# Fitting a helical minibinder to TsaE

How does a helix grip a surface made mostly of loops, where greasy side chains lie among charges and exposed backbone? Covering the grease is favorable, but polar groups stripped of water need new partners. That was the problem on TsaE, a tRNA threonylcarbamoyladenosine biosynthesis protein from a Nitrospirota bacterium. Every structure here was predicted, and every verdict on binding was computed from those structures rather than measured.

The target sequence was: MTKETVSTVTTTSPDETRGEGEKLGRTLKPGDIVLVDGELGSGKTVFTQGIARGLEVDKSTPVRSPTYTIIHEYKGPVPVRHADLYRIDSADDLDTVGLFDAGYEGVTVIEWADKLEIGAGCVKVELKEVSDNSREITITDLRKPLHP

The 94-residue starting binder, our first lead, was: SIEEILESKYAEMRRLANNDETQRLLRKAEIYLRLFIVLREIFRQQMRKIERKRRRGEASDKDYKLLKIVAKFLKKAKRQFLHYYERFREEQRQ

Modelled complex:
């Protein structure tokens, strides 16, 4: 098993949740993968917006959902692509072919609704709603080499 | 298994990468191997969820649709990994 670093923090507002995403974003490098899991309304997209800010997304480019909302892209020195797998309605969606073809070296953020047991390959972020305004955020860094 | 095959090819690439170009191809391949690992665990979890729901008569068309989407992404990640592996092998022959 790869060595892992685990941290847990409680936030009390969307701004704080975004701030934690920003802190993580500053540590990410091209090629890193972040898995963000949690139930609907747990703050996954707010956290992802924070990641984009930490990767210095161009301030002149607003962070927003794309019109067709399958893959969110944020432009910057280290590009961010954001896949929200629960929003994809069709296995035949042709736009997904181009996303994987380009030799992309930015950061990939994958949102998933269920808690996922995973031991390698990514930074795992689990968001859990504790109360209306509070989230518990657990970050497990599994980026260590796959085959040391 | 398919994961074991991809990991074996990745281990080979790590052993043999010895210049800027092979290191670049290794980094590209690693991105897609890591993506494959994540998607595979999502696929496995969704499979288990569907099986439990089937036994209760509760599996829905949306459940199967999501599985197909994850399977498509998994297939794409595998294809991209193998693309960079093939380019790595071609570079080694130079």
């Amino acid at each position: 098993m790869t060595k892992e670093t685990v941290s847990t923090v409680t936030t009390t507002s969307p701004d704080e949740t975004r701030g934690e995403g920003e802190k993580l974003g500053r540590t990410l490098k091209p090629g890193d993968i972040v898995l963000v899991d949690g139930e609907l309304g747990s703050g996954k997209t707010v956290f992802t917006q924070g990641i984009a800010r930490g990767l210095e997304v161009d301030k002149s480019t607003p962070v927003r959902s794309p019109t067709y909302t399958i893959i969110h892209e944020y432009k910057g020195p280290v590009p961010v692509r954001h896949a929200d797998l629960y929003r994809i309605d069709s296995a035949d969606d042709l736009d997904t072919v181009g996303l994987f073809d380009a030799g992309y070296e930015g950061v990939t953020v994958i949102e998933w609704a269920d808690k996922l047991e995973i031991g390698a390959g990514c930074v795992k972020v689990e968001l859990k709603e504790v109360s209306d305004n509070s989230r518990e955020i657990t970050i497990t860094d599994l980026r260590k080499p796959l085959h040391p | 298994s398919i994961e074991e095959i991809l990991e074996s090819k990745y281990a080979e690439m790590r052993r043999l990468a010895n210049n800027d170009e092979t290191q670049r191809l290794l980094r590209k391949a690693e991105i897609y191997l890591r993506l494959f690992i994540v998607l595979r665990e999502i696929f496995r979890q969704q499979m288990r969820k569907i099986e439990r729901k089937r036994r209760r008569g509760e599996a829905s068309d949306k459940d199967y649709k999501l599985l197909k989407i994850v399977a498509k992404f998994l297939k794409k990640a595998k294809r991209q990994f193998l693309h960079y592996y093939e380019r790595f092998r071609e570079e080694q022959r130079q």

The binder's second helix lay against the target's Ile33, Trp112 and Ile118, its third against Leu85 and Phe100, and its first against Leu146 and His147 in the tail. All substitutions were in the binder, and each mutant was made from the current lead and compared with it.

## 1. Positions 34, 41 and 45

With Arg34Tyr, Glu41Leu and Gln45Glu, computed binding went down sharply, and the lead stayed. Arg34 had hydrogen-bonded to the target's Arg143 and Lys144 backbone, Glu41 had touched Leu116 and Ile118, and Gln45 had bonded to Trp112 and the Lys115 backbone. The mutant had no reliable pose, so lost hydrogen bonding was only a possible explanation.

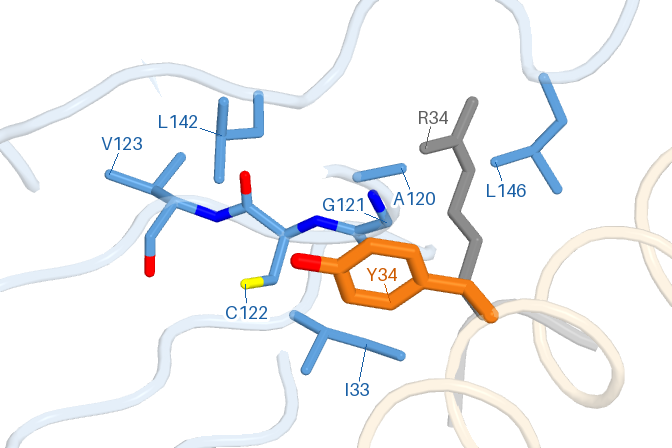
Arg34Tyr near the target's Gly121 and Leu146, with the mutant laid onto the earlier pose (old side chain gray, new orange, target residues blue). Each close-up shows one of several predicted models, with close polar atoms joined by dashes; the text goes by what most predictions agree on, which may be fewer bonds.

## 2. Positions 41, 69, 72 and 84

Glu41Gln, Ile69Leu, Lys72Arg and Tyr84Phe together ranked better, and this mutant became the current lead. Gln41 still touched the target's Ile118 but added hydrogen bonds to the Gly119 and Ala120 backbone, plausibly because an amide can donate as well as accept. Leu69 kept the target's Ile88 and exchanged Ser90 and Ala91 for the greasier Ile70 and Leu85. Arg72 and Phe84 made little contact.

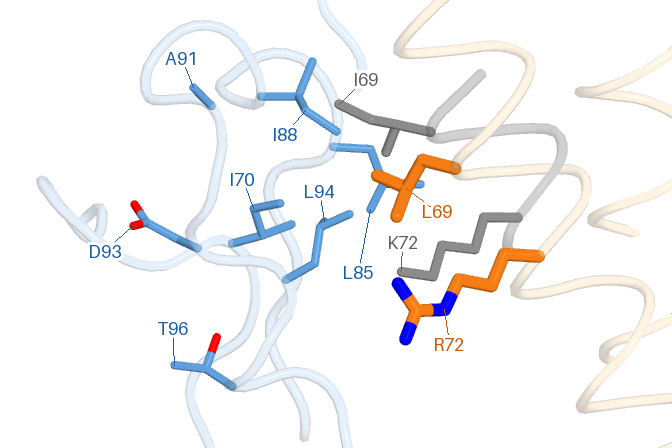
Ile69Leu and Lys72Arg with the target's Ile70, Leu85, Ile88, Ala91 and Leu94.

## 3. Positions 32, 33, 42 and 80

Tyr32His, Leu33Glu, Ile42Phe and Gln80Val were predicted to impair binding, and were dropped. His32, like the tyrosine, only grazed the target. Phe42 added the target's Leu85 to Trp112 and Leu116, and Val80 reached Ala102, but Glu33 lost the leucine's contact with Leu146. That lost hydrophobic pairing may have outweighed the additions.

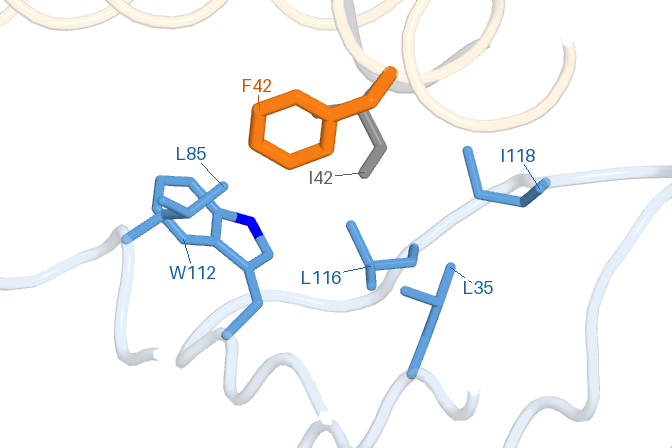
Ile42Phe among the target's Leu35, Leu85, Trp112, Leu116 and Ile118.

## 4. Positions 31, 33 and 41

The mutant carrying Ile31Thr, Leu33Lys and Gln41Arg ranked far worse and was set aside. Thr31 gave up contact with the target's Glu105, Lys33 left Leu146, and Arg41 lost the glutamine's bonds to Gly119 and Ala120. Arginine can donate hydrogen bonds too, so length and geometry probably mattered at that loop.

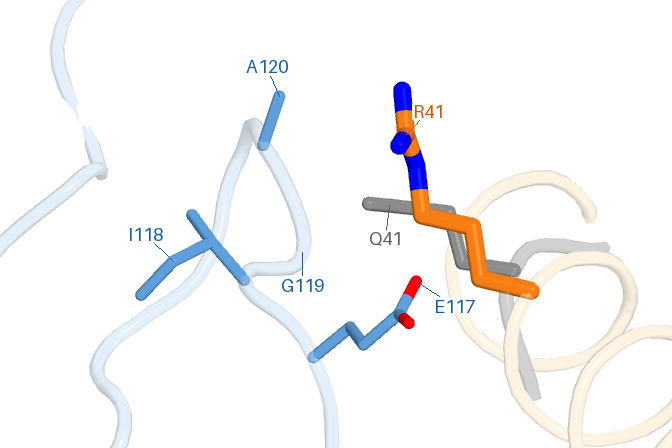
Gln41Arg beside the target's Glu117, Ile118, Gly119 and Ala120.

## 5. Positions 30, 33 and 38

Glu30Ser, Leu33Arg and Val38Asn sent computed binding far down, leaving the lead in place. The pose changed. Ser30 lost the target's Leu146, although Arg33 kept it and bonded to the His147 backbone. Val38 had nestled against the target's Ile33, Gly121 and Cys122; Asn38 kept only Gly121 and bonded to the Gly31 backbone. New hydrogen bonds apparently could not replace that nonpolar fit.

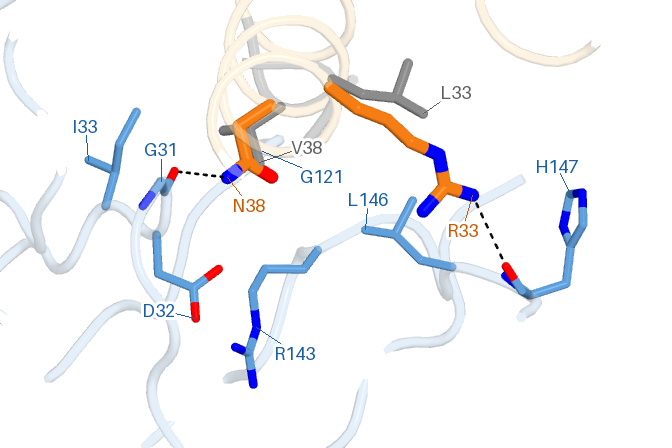
Val38Asn and Leu33Arg near the target's Gly31, Ile33, Gly121, Leu146 and His147, with the old binder laid onto the new pose.

## 6. Positions 10, 65 and 69

Tyr10Met, Lys65Glu and Leu69Phe ranked worse and were not kept. Phe69 retained the leucine's partners and added the target's Thr96, while Glu65 traded Ile88 for Ser90 and a bond to the Ala91 backbone. The cost may have lain at the target's tail, where Met10 lost the tyrosine's contact with Leu146 and the binder's Arg34 let go too.

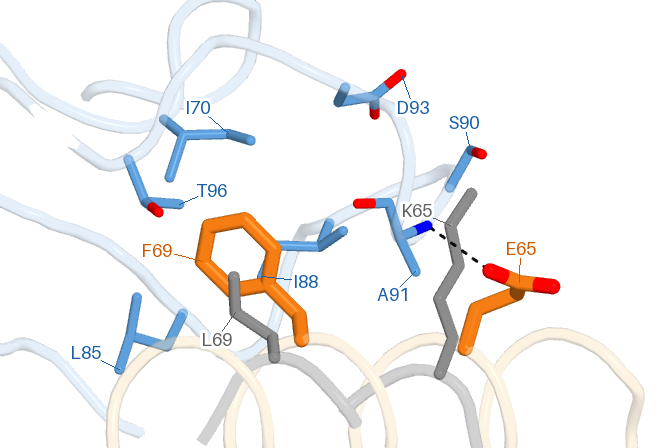
Leu69Phe and Lys65Glu with the target's Ile70, Leu85, Ile88, Ser90, Ala91 and Thr96.

## 7. Positions 14, 37 and 46

Arg14Trp, Ile37Phe and Gln46Phe left computed binding about level, so the lead stood. Trp14 lay against the target's His147, as arginine had. Phe46 made firmer contact with Trp112, while Phe37 lost the isoleucine's faint touches on Ala120 and Leu146. Extra aromatic surface brought no net benefit.

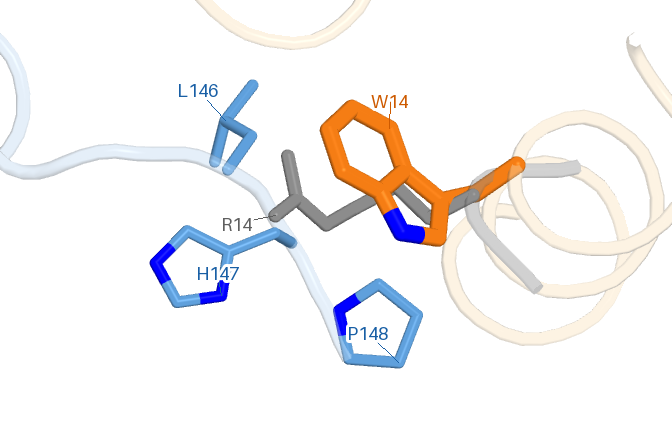
Arg14Trp beside the target's Leu146, His147 and Pro148.

## 8. Positions 32, 38, 62 and 73

Tyr32Val, Val38Leu, Lys62Asn and Phe73Val were predicted to impair binding severely, and were discarded. Val32 lost the tyrosine's light contacts, Asn62 lost the lysine's bond to the target's Tyr86 backbone, and Val73 no longer reached Leu85. Leu38 exchanged the target's Gly121 for Ile118, hinting that even a hydrophobic residue needed the valine's compact shape there.

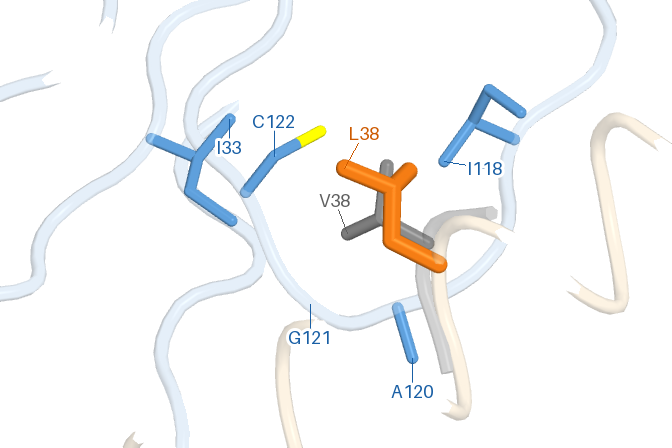
Val38Leu among the target's Ile33, Ile118, Ala120, Gly121 and Cys122.

## 9. Positions 7, 14 and 70

With Glu7Leu, Arg14Tyr and Val70Leu, computed binding went up, and this mutant became the current lead. Leu7 met the target's Leu146, where glutamate had made no lasting contact, and Tyr14 kept His147. The binder's Arg34 also bonded to the Lys144 backbone. Since Leu70 touched the target's Trp112 less than valine had, a better hold on the tail seemed the likelier explanation.

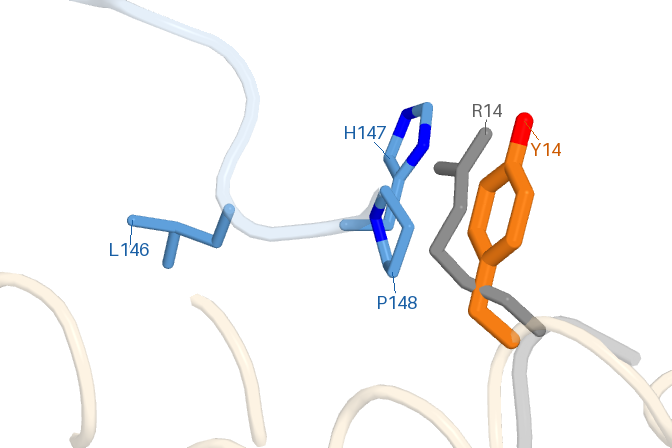
Arg14Tyr beside the target's Leu146, His147 and Pro148.

## 10. Positions 7, 73 and 84

Leu7Trp, Phe73Ser and Phe84Leu ranked worse, and the lead was unchanged. Trp7 preserved contact with the target's Leu146, but Leu84 lost Ala102. Phe73 had spanned the target's Leu85, Leu99 and Phe100, whereas serine reached only Phe100. Like valine before it, serine was probably too small to cover this hydrophobic patch.

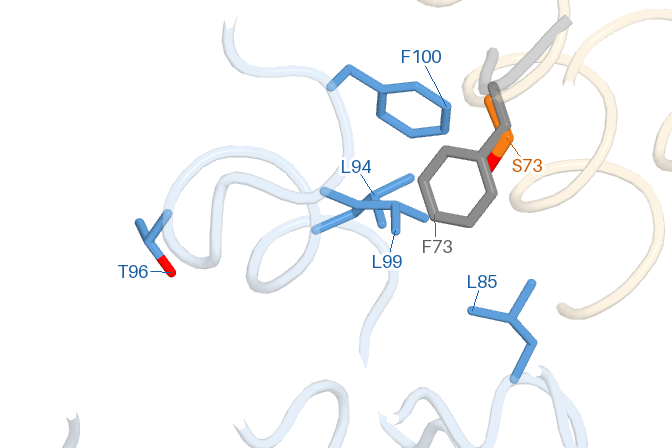
Phe73Ser facing the target's Leu85, Leu94, Thr96, Leu99 and Phe100.

## 11. Positions 39, 45 and 70

After Leu39Val, Gln45Lys and Leu70Ile, computed binding went down steeply, and none was retained. Val39 lost faint contacts with the target's Leu85 and Phe100, while Ile70 sat more firmly on Trp112. Lys45 bonded to the target's Lys115 backbone instead of Glu117's, and formed no salt bridge despite nearby acids. This loop seemed to prefer a neutral amide.

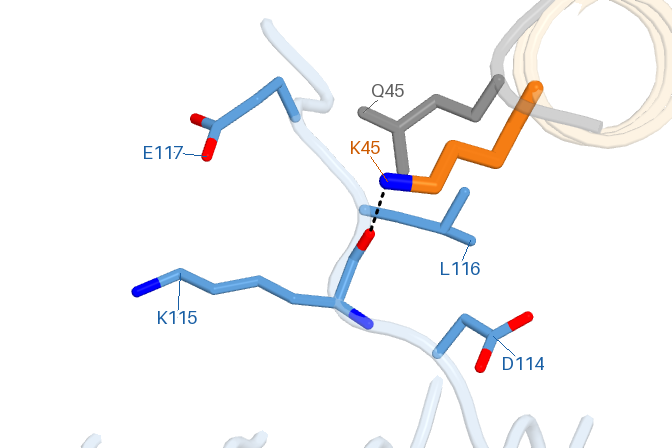
Gln45Lys beside the target's Asp114, Lys115, Leu116 and Glu117.

## 12. Positions 35, 42 and 80

Leu35Asn, Ile42Leu and Gln80Asn were predicted to improve binding, and all entered the current lead. Asn35 left the target's Ile33 but kept Phe100. Leu42 stayed on the target's Leu35 and Trp112, swapping Leu116 for Ile118. Asn80 kept the bond to the Phe100 backbone and added Ala102. Elsewhere, the binder's Arg48 formed a salt bridge with the target's Glu117. The gain may have reflected subtle reseating, with no single substitution isolated.

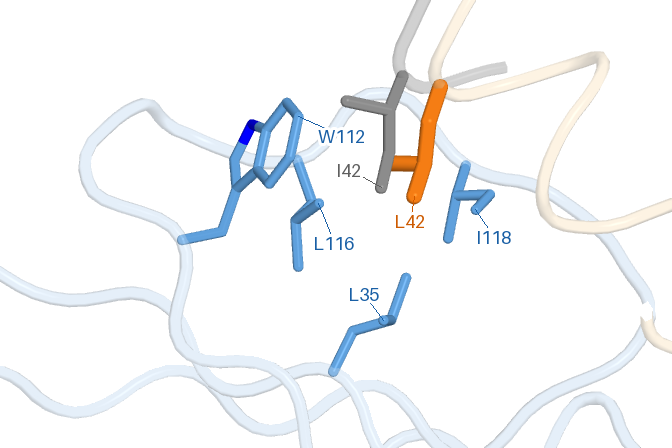
Ile42Leu among the target's Leu35, Trp112, Leu116 and Ile118.

## 13. Positions 32, 38, 42 and 76

Tyr32Leu, Val38Thr, Leu42Ala and Lys76Ala ranked much worse, gave no dependable pose, and were dropped. In the lead, Tyr32 had bonded to the target's Gly103 backbone and Lys76 had paired with Asp101. Val38 and Leu42 had covered hydrophobic strand residues, so making one polar and shrinking the other plausibly undermined the center of the interface.

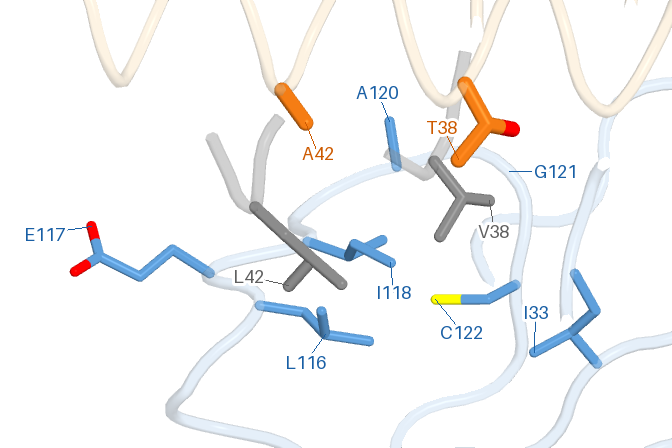
Val38Thr and Leu42Ala with the target's Ile33, Leu116, Ile118, Gly121 and Cys122.

## 14. Positions 41, 42 and 45

Computed binding went down with Gln41Val, Leu42Ile and Gln45Glu, so the lead remained. Val41 touched the target's Ala120 but lost the glutamine's backbone bonds, and Ile42 lost Ile118. Glu45 lay against the loop without the glutamine's bonds to Lys115 and Glu117. Neither valine nor charged glutamate has a side chain that can donate to a backbone carbonyl, a likely handicap here.

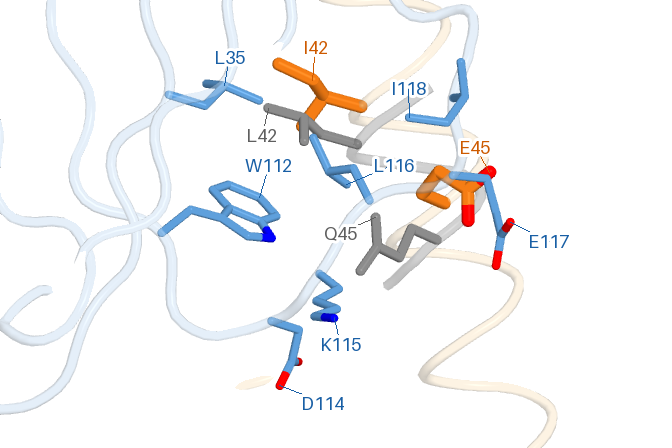
Gln45Glu and Leu42Ile with the target's Leu35, Trp112, Lys115, Glu117 and Ile118.

## 15. Positions 30, 35 and 42

Glu30Met, Asn35Ser and Leu42Met ranked worse and were not adopted. Position 30 remained marginal, and Ser35 still touched the target's Phe100. Met42 exchanged the target's Ile118 for Ile110, while the binder's Tyr10 and Tyr14 both lost His147. Either change could have mattered, and the contacts did not settle which.

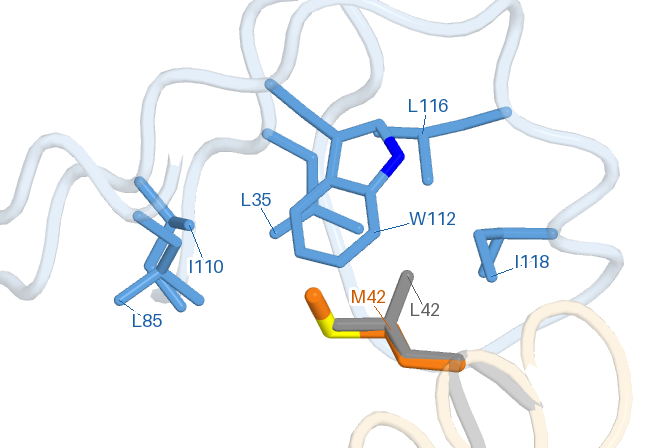
Leu42Met among the target's Leu35, Leu85, Ile110, Trp112 and Ile118.

## The resulting design

The best design was mutant 12, which also carried the substitutions from mutants 2 and 9. It ranked far better than the start, with a confidently predicted interface.

Its sequence was: SIEEILLSKYAEMYRLANNDETQRLLRKAEIYLRNFIVLRQLFRQQMRKIERKRRRGEASDKDYKLLKLLARFLKKAKRNFLHFYERFREEQRQ

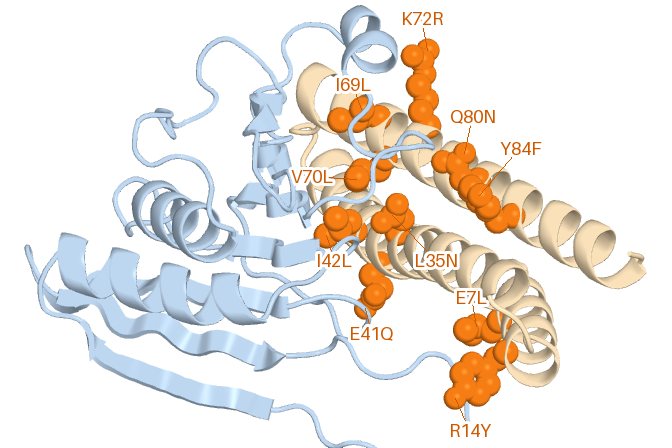
The final complex, with the target pale blue, the binder pale orange and side chains that differ from the start as orange spheres.

## What the target wanted

Because substitutions always came in groups, these preferences were inferred. On the binder's second helix, the predictions favored fitted hydrophobic side chains: Val38 against the target's Ile33 and Gly121, and Leu42 against its Leu35, Trp112 and Ile118. Beside them, they favored neutral amides, Gln41 and Gln45, bonding to the target's backbone between Lys115 and Ala120.

On the third helix, they favored Leu69 and the large ring of Phe73 over the target's Leu85 patch, with Asn80 bonding to the Phe100 backbone. The binder's Tyr10, Tyr14 and Leu33 held the target's tail, and Tyr32 bonded to its Gly103. Around the rim, the binder's Lys28, Arg48, Lys49 and Lys76 paired with the target's Glu105, Glu117, Asp114 and Asp101, respectively.

The predictions argued against charge at binder positions 33 and 45, replacing the amide at 41 or the tyrosine at 32, shrinking 73, and making 38 larger or polar. They favored matching shape and satisfying exposed backbone over simply adding bulk.